# Side-chain swaps in an antibody Fv against ribosomal protein uL30

Target, bacterial large ribosomal subunit protein uL30: MPGKKAAHTKKTPVKAYNRTAHDGKKSGGTVKIKWVVSFISCTDDMRQTIRGLGLRRMHQVVERQDTPAVRGMIHKVRHLVEVVE

Starting Fv: VH: QVQLVQSGAEVKKPGASVKVSCKASGYDFLIGRINWVRQAPGQGLEWMGDIFLYNGRTQYDKKFQGRVTMTRDTSISTAYMELSRLRSDDTAVYYCARQWYDFSSGRFMAVWGQGTTVTVSS VL: DIQMTQSPSFLSASVGDRVTITCRASQGISNYLAWYQQKPEKAPKRLIYAASNLESGVPSRFSGSGSGTEFTLTISSLQPEDFATYYCQQYYDVPYTFGQGTKLEIK

Predicted starting complex, target first:
Amino acid sequence: MPGKKAAHTKKTPVKAYNRTAHDGKKSGGTVKIKWVVSFISCTDDMRQTIRGLGLRRMHQVVERQDTPAVRGMIHKVRHLVEVVE
Amino acid sequence: QVQLVQSGAEVKKPGASVKVSCKASGYDFLIGRINWVRQAPGQGLEWMGDIFLYNGRTQYDKKFQGRVTMTRDTSISTAYMELSRLRSDDTAVYYCARQWYDFSSGRFMAVWGQGTTVTVSS
Amino acid sequence: DIQMTQSPSFLSASVGDRVTITCRASQGISNYLAWYQQKPEKAPKRLIYAASNLESGVPSRFSGSGSGTEFTLTISSLQPEDFATYYCQQYYDVPYTFGQGTKLEIK
């Protein structure tokens, strides 16, 4: 059957962290985050936060939606990452 | 309000050392970096290095490698720049500058200290 | 090291003029460029970061553009308080070098 049943598996998660300035003007766009310190000796909660930000390897830069939730995650692991201007 | 207040002017002889302090207030001291920038009389700005405030890791211009040490004391929210083996061409105004991401506003912030004049003369 | 070359080194203009200052990097720096204003005997003040993002509290007559190796700072209508020296700075790679500066005088 040529249906629509598989269309959802092809959505990219990229849009989840690429905020546009058009949507509210309340929080601008995106934020860039660089992983600069290993999470060796960190709690599992902090390691999950690093992975939840989309960071996979040291020195990787990711771009995320600039939301209060993402800011909270960055703040939680602020000893491991830098916010890139 | 976020402020950086630097120590006072210094007069030094060649071969001596100077340690300039930069006291931060008005925001979480551990967030962001402090940069050190100098300006010789009548000249442009020269980046010397920076320090990541959370863990104290530094980056230096190789021009100053072996002569400069940047540190911070988190208990008094103060950063330091020490320059050793001073020469007459180290005469300059030395600035600290703080750059950080303000988590509450989501904006990048930059603030400069007032500058510290260091004069190196025989 | 990445060298930053500003043009012109000295500029004289009248109130109300449109002023453009350029900054060229010796290699690509993406948009990792800031513009600073410095008045005599004062600390520098950052006007623009990431090539085009205006700092809070900076008048809208200031704007920045460019990417890669060539960047401009524009003052759309020059005011008397804009008399100052202007610096670009790259923050792509250590050392984070400044341009040599552009001294702007008001006629």

The target site combined a helix carrying Arg71, Ile74 and His75, loop residues Val36, Val37, Arg78 and His79, and the chain's end, Glu82 to Glu85. Numbering runs sequentially along each chain, not by an antibody scheme. All structures and outcomes were computed rather than measured, so every statement about binding is a prediction from a modeled interface. Each round was compared with the baseline, the best design so far.

## Round 1: heavy R33V and Y101R

This pair underperformed the starting design in silico by a wide margin. Heavy Arg33 had formed a salt bridge with target Glu82, while heavy Tyr101 had packed against target Val31 and Val83 and hydrogen-bonded to Asp66. The variant could not be placed reliably, so its contacts were unknown. Losing either the charge pair or the aromatic ring could have been responsible.

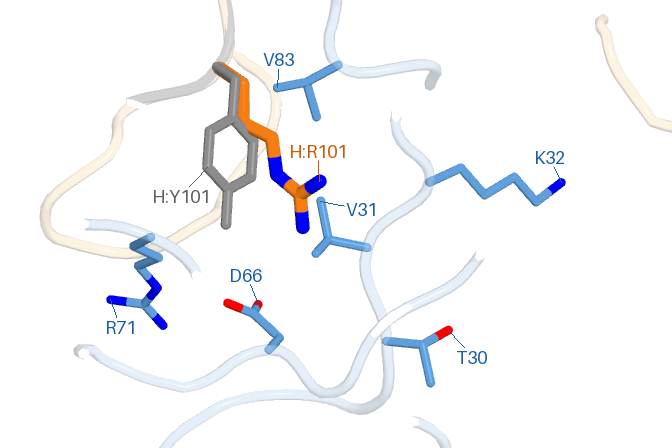
Heavy Y101R is overlaid on the earlier pose near target Val31, Asp66 and Val83, with the old side chain gray, the new one orange and target residues blue. Only one of the repeated predictions is pictured each time, with dashes for its possible hydrogen bonds; some don't hold up in repeat predictions, and the text doesn't count them.

## Round 2: heavy Y54V, light Y91R and D93S

Together these swaps outperformed the start in silico and became the baseline. Heavy Val54 kept the tyrosine's contact with target His79. Light Tyr91 had packed against target Glu85 and hydrogen-bonded to its backbone, whereas arginine only grazed it. Light position 93 made no lasting contact either way. The pose shifted and light Tyr49 settled against target Glu85, but no single swap could be credited.

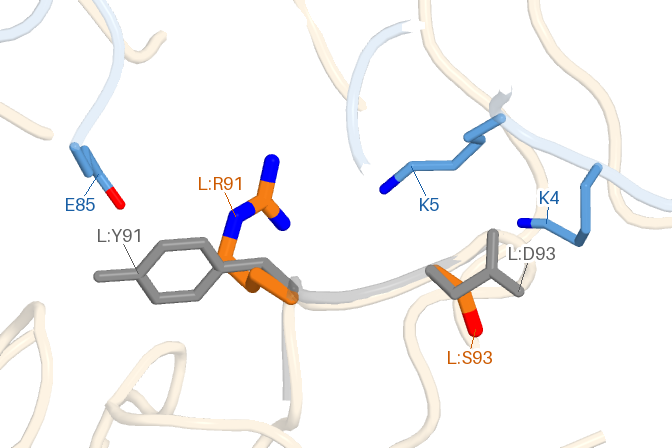
Light Y91R and D93S appear near target Lys4, Lys5 and Glu85, with the old binder overlaid on the new pose.

## Round 3: light V94I

Light V94I roughly matched the baseline in silico and was not kept. Although the pose moved, neither side chain steadily touched the target, so the extra methylene probably had little to pack against.

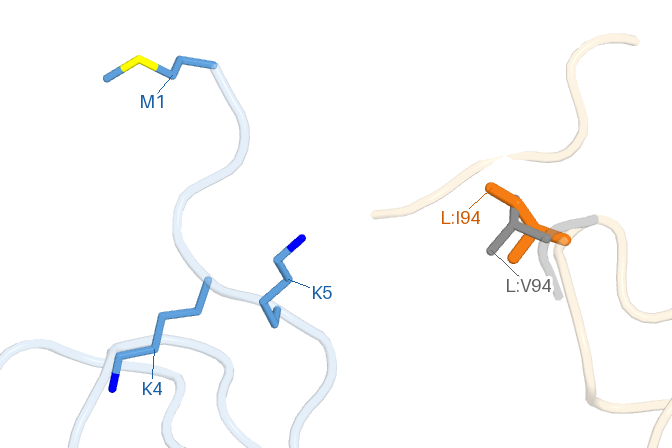
Light V94I is shown with target Met1, Lys4 and Lys5.

## Round 4: light Y49P

Proline at this framework position underperformed in silico and was dropped. Light Tyr49 had rested against target Glu85, which proline scarcely reached in the shifted pose. The loss of the ring's broad surface, or proline's restriction of the backbone, may explain the decline.

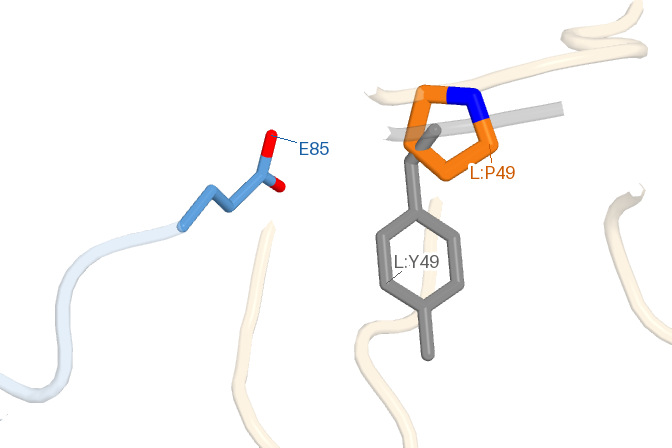
Light Y49P is shown beside target Glu85.

## Round 5: heavy F52N and light Y32R

The pair came out about level in silico, leaving the baseline unchanged. Heavy Phe52 had covered target Val36 and Glu82, but asparagine held neither, and heavy Arg33 also lost its packing against Glu82. Light Tyr32 had only brushed target Lys32 and Glu85, whereas arginine engaged Glu85 through packing, a salt bridge and a backbone hydrogen bond. Gains and losses may have cancelled.

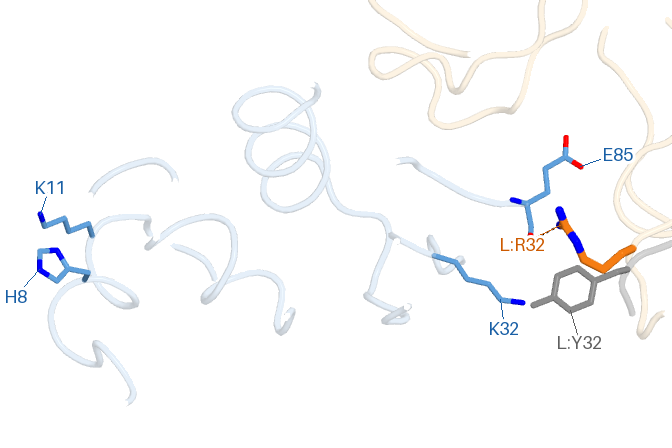
Light Y32R is shown with target Lys32 and Glu85.

## Round 6: heavy F52L

In silico, heavy F52L far outperformed the baseline and replaced it. Leucine packed against target Val36 and Glu82, as phenylalanine had, but the pose changed. Heavy Val54 reached target Val37, heavy Asn55 hydrogen-bonded to the target's Val36 backbone, and heavy Tyr101 hydrogen-bonded to target Arg71. Packing was lost between heavy Arg33 and target Glu82, and between light Tyr49 and target Glu85. A smaller, still hydrophobic side chain plausibly let CDR-H2 seat more closely against the target's two loop valines.

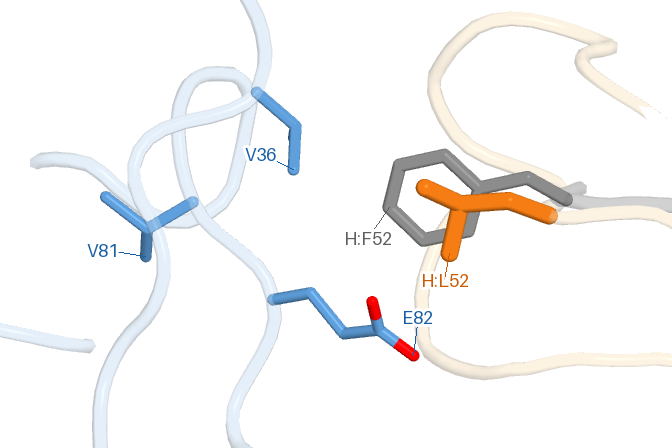
Heavy F52L is shown with target Val36, Val81 and Glu82.

## Round 7: heavy F108S, light N31S and Y32S

The three serines underperformed in silico and were discarded. Heavy Phe108 had lain across target Val83, Val84 and Glu85, while serine offered only a hydrogen bond to Glu85. Light Ser32 kept the tyrosine's bond to the target's Glu85 backbone but lost its packing there and its bond to target Lys32. Light position 31, previously out of contact, just grazed Glu85. The hydrogen bonds gained in round 6 also vanished. Despite some new packing elsewhere, removing two rings probably cost too much contact surface.

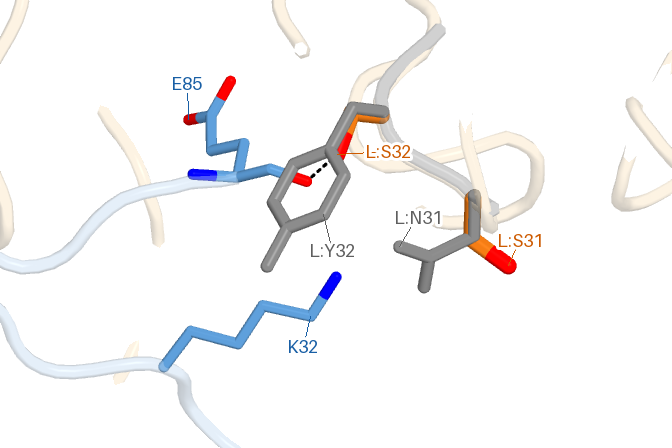
Light Y32S and N31S appear near target Lys32 and Glu85, with the old binder overlaid on the new pose.

## Round 8: heavy F103Y, light Y32S and R91K

This combination ran about even with the baseline in silico and was not adopted. Heavy Tyr103 retained the phenylalanine's contacts with target Ile74, His75, Arg78 and Val83. Light Ser32 lost hold of target Lys32 and Glu85, light position 91 remained out of contact, and heavy Tyr101 lost its bond to target Arg71. The tolerance of light Y32S here suggested that heavy F108S had been the costly swap in round 7.

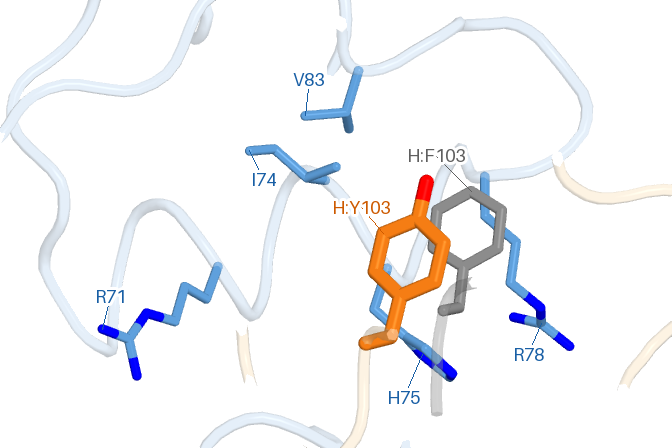
Heavy F103Y is shown with target Ile74, His75, Arg78 and Val83.

## Round 9: heavy M109G and light E55Q

These two swaps outperformed the baseline in silico, and both were carried forward. Neither position steadily contacted the target before or after. The pose shifted, and light Tyr32 lost its packing and backbone bond with target Glu85, so the contacts did not explain the gain. A more flexible CDR-H3, or less negative charge facing the target's acidic end, remained untested possibilities.

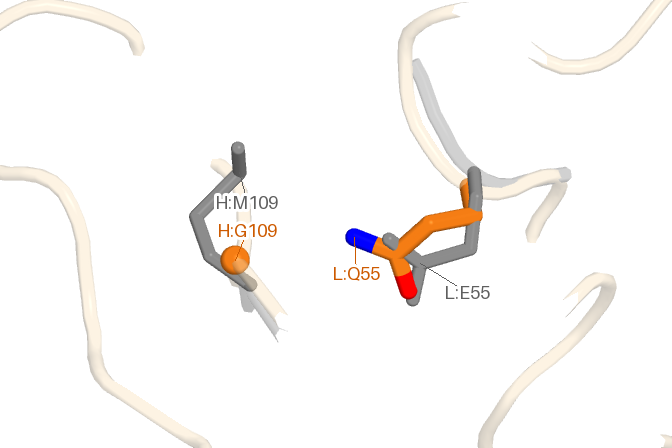
Heavy M109G and light E55Q appear with the old binder overlaid on the new pose and no target residue near enough to draw.

## Round 10: heavy F103Y and A110Y

The result was a near tie in silico, and the baseline stood. Heavy Tyr103 kept the ring's contacts with target Ile74, His75 and Arg78 and added Val83, while heavy position 110 stayed out of contact. Heavy Tyr101 again lost its bond to target Arg71. As in round 8, a ring of similar shape seemed acceptable against the helix.

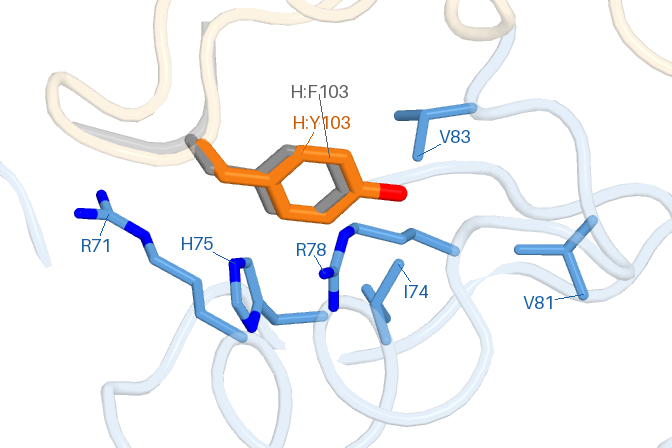
Heavy F103Y is shown among target Arg71, Ile74, His75, Arg78 and Val83.

## Round 11: heavy V54I, F103W and F108W

Enlarging all three side chains gave a variant that underperformed heavily in silico and was rejected. Heavy Ile54 and Trp108 kept their predecessors' partners. Heavy Trp103 packed against and hydrogen-bonded to target His75 but lost Ile74 and Arg78. In the shifted pose, heavy Tyr101 traded target Arg71 for Val31 and Asp66, and light Arg91 formed a salt bridge with target Glu85. The bulky indole may have fitted the helix poorly, though its effect was not isolated.

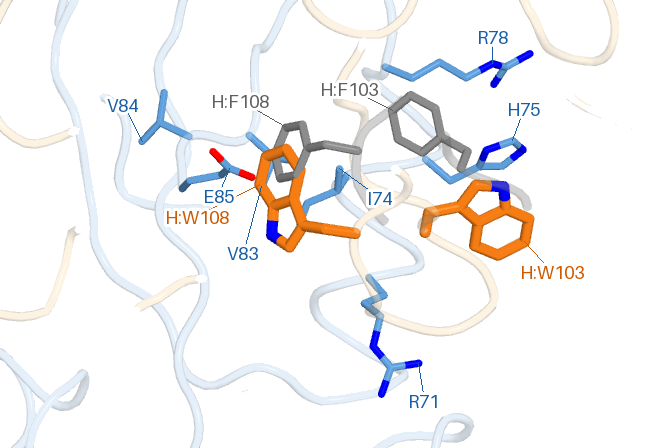
Heavy F103W and F108W are shown with target Ile74, His75, Arg78 and Val83 to Glu85.

## Round 12: heavy V54T

Threonine underperformed valine in silico and was not retained. Heavy Val54 had touched target Val37 and His79, whereas threonine kept only His79. The two side chains are nearly the same shape, so replacing a methyl with a hydroxyl probably spoiled a nonpolar contact.

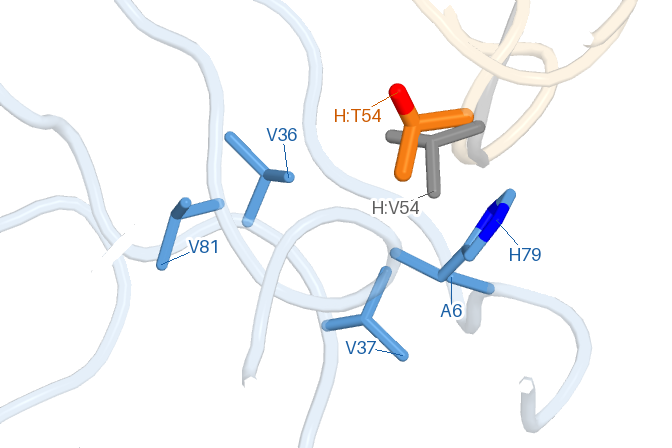
Heavy V54T appears near target Val37 and His79, with the old binder overlaid on the new pose.

## Round 13: heavy L52H, F103V and S105T

This trio underperformed sharply in silico and was set aside. Heavy His52 still met target Val36 and Glu82, and heavy Thr105, like serine, only skimmed target Arg71. Heavy Val103 kept target His75 and gained a backbone hydrogen bond with Arg71, but lost Ile74 and Arg78. Heavy Tyr101 lost its own bond to that arginine. Reduced coverage of the helix and greater polarity at heavy position 52 could both have contributed.

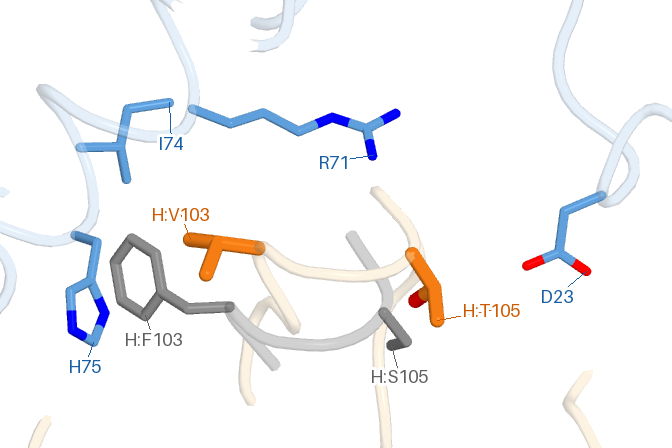
Heavy F103V and S105T appear near target Arg71, Ile74 and His75, with the old binder overlaid on the new pose.

## Round 14: heavy L52R and S104Q

The baseline held, as this pair underperformed in silico. Heavy Arg52 preserved leucine's packing and added a salt bridge to target Glu82, but brought its positive charge close to target Lys34. Heavy position 104 still only brushed target Arg71. Repulsion, or the cost of partly burying a charge, may have outweighed both that bridge and a new one between heavy Asp28 and target Arg78.

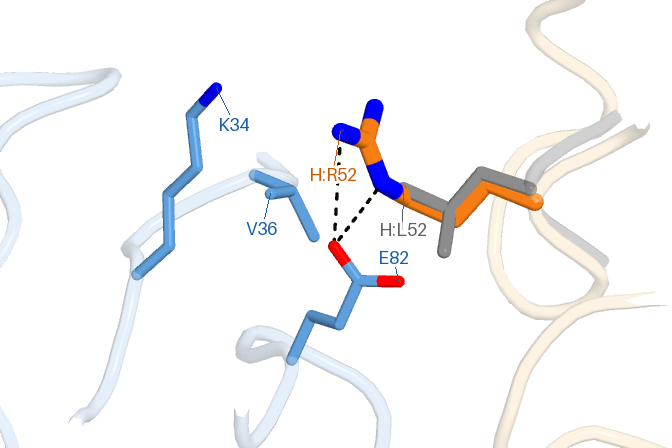
Heavy L52R is shown with target Lys34, Val36 and Glu82.

## Round 15: heavy F108W

On its own, heavy F108W underperformed in silico and was dropped. Tryptophan covered target Val83, Val84 and Glu85 just as phenylalanine had, and heavy Asp28 and Tyr101 even gained contacts. These contacts left the decline unexplained, although the larger ring may have fitted less comfortably.

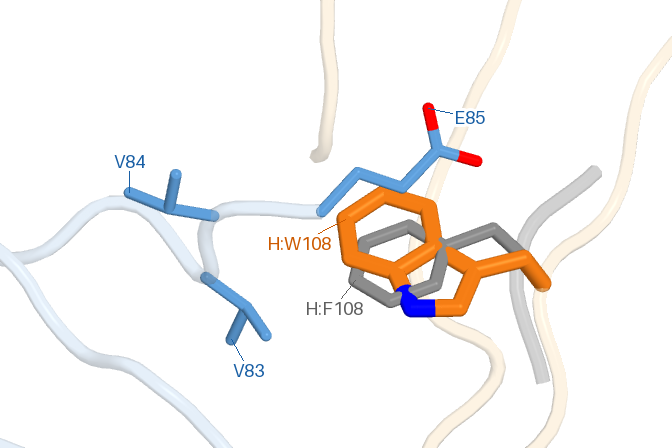
Heavy F108W is shown against target Val83, Val84 and Glu85.

## Round 16: heavy F108S

Serine at the same position greatly underperformed in silico and was also dropped. A hydrogen bond to target Glu85 replaced the ring's packing across Val83 to Glu85. As the pose moved, heavy Leu52 lost target Glu82 and heavy Asn55 lost its bond to target Val36. New packing by heavy Arg33 and light Tyr32 apparently could not replace a hydrophobic anchor.

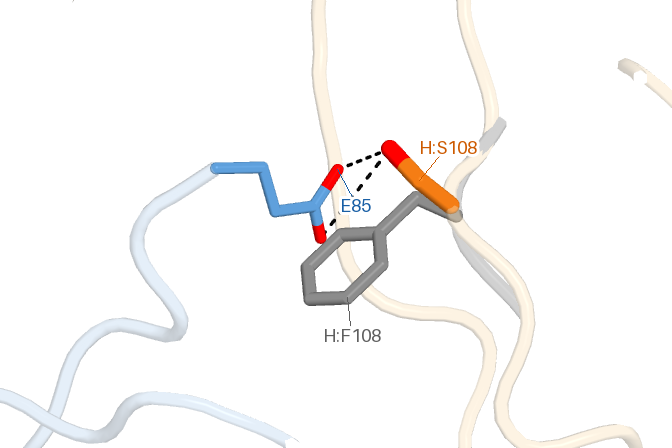
Heavy F108S appears beside target Glu85, with the old binder overlaid on the new pose.

## Round 17: heavy S104D

Heavy S104D was about on par with the baseline in silico and was not kept. Serine had grazed target Arg71, and aspartate instead grazed His75, forming no salt bridge. Heavy Phe103 gained target Val83, while heavy Ile31, Val54 and Tyr101 lost contacts. The position seemed too peripheral for its charge to matter much.

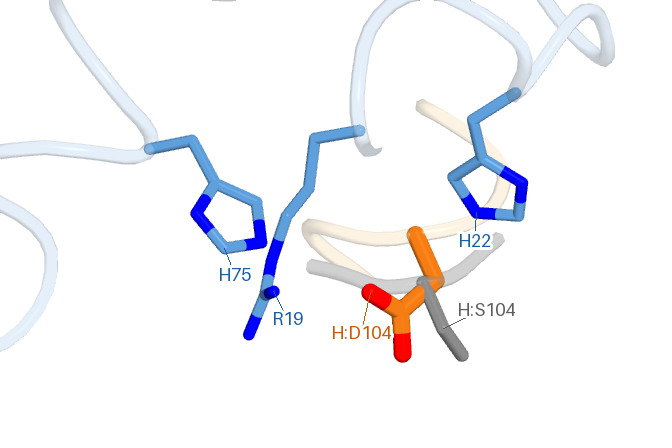
Heavy S104D is shown with target Arg19, His22 and His75.

## The best design

The round 9 variant ranked best, far outperforming the start in silico, with a moderately confident predicted interface. It carried heavy F52L, Y54V and M109G, and light E55Q, Y91R and D93S.

Final Fv: VH: QVQLVQSGAEVKKPGASVKVSCKASGYDFLIGRINWVRQAPGQGLEWMGDILLVNGRTQYDKKFQGRVTMTRDTSISTAYMELSRLRSDDTAVYYCARQWYDFSSGRFGAVWGQGTTVTVSS VL: DIQMTQSPSFLSASVGDRVTITCRASQGISNYLAWYQQKPEKAPKRLIYAASNLQSGVPSRFSGSGSGTEFTLTISSLQPEDFATYYCQQRYSVPYTFGQGTKLEIK

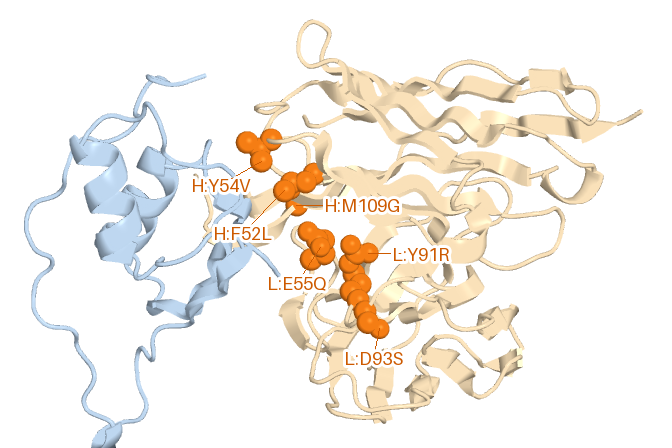
The final complex is shown with the target pale blue, the binder pale orange and side chains that differ from the start as orange spheres.

## What this target wanted from a binder

The predictions favored well-sized hydrophobic side chains on the heavy chain. In CDR-H2, these were Leu52 against target Val36 and Glu82, and Val54 against target Val37 and His79. In CDR-H3, Phe108 suited target Val83 to Glu85 better than serine or tryptophan did, and phenylalanine or tyrosine at heavy position 103 covered target Ile74, His75 and Arg78.

Polar contacts surrounded this core in the final model. Heavy Arg33 and light Arg46 formed salt bridges with target Glu82 and Glu85, respectively, while heavy Asn55 and Tyr101 hydrogen-bonded to the target's Val36 backbone and Arg71. None of these residues was tested alone. Light Tyr49 lay against target Glu85 and was preferred to proline.

The predictions argued against polar replacements at heavy positions 54 and 108 and extra bulk at 108. With less certainty, because the swaps came in groups, they disfavored arginine or histidine at heavy 52, valine or tryptophan at heavy 103, and replacing heavy Arg33 and Tyr101 together. An added hydrogen bond or salt bridge did not improve predicted binding when a swap gave up this core's nonpolar packing.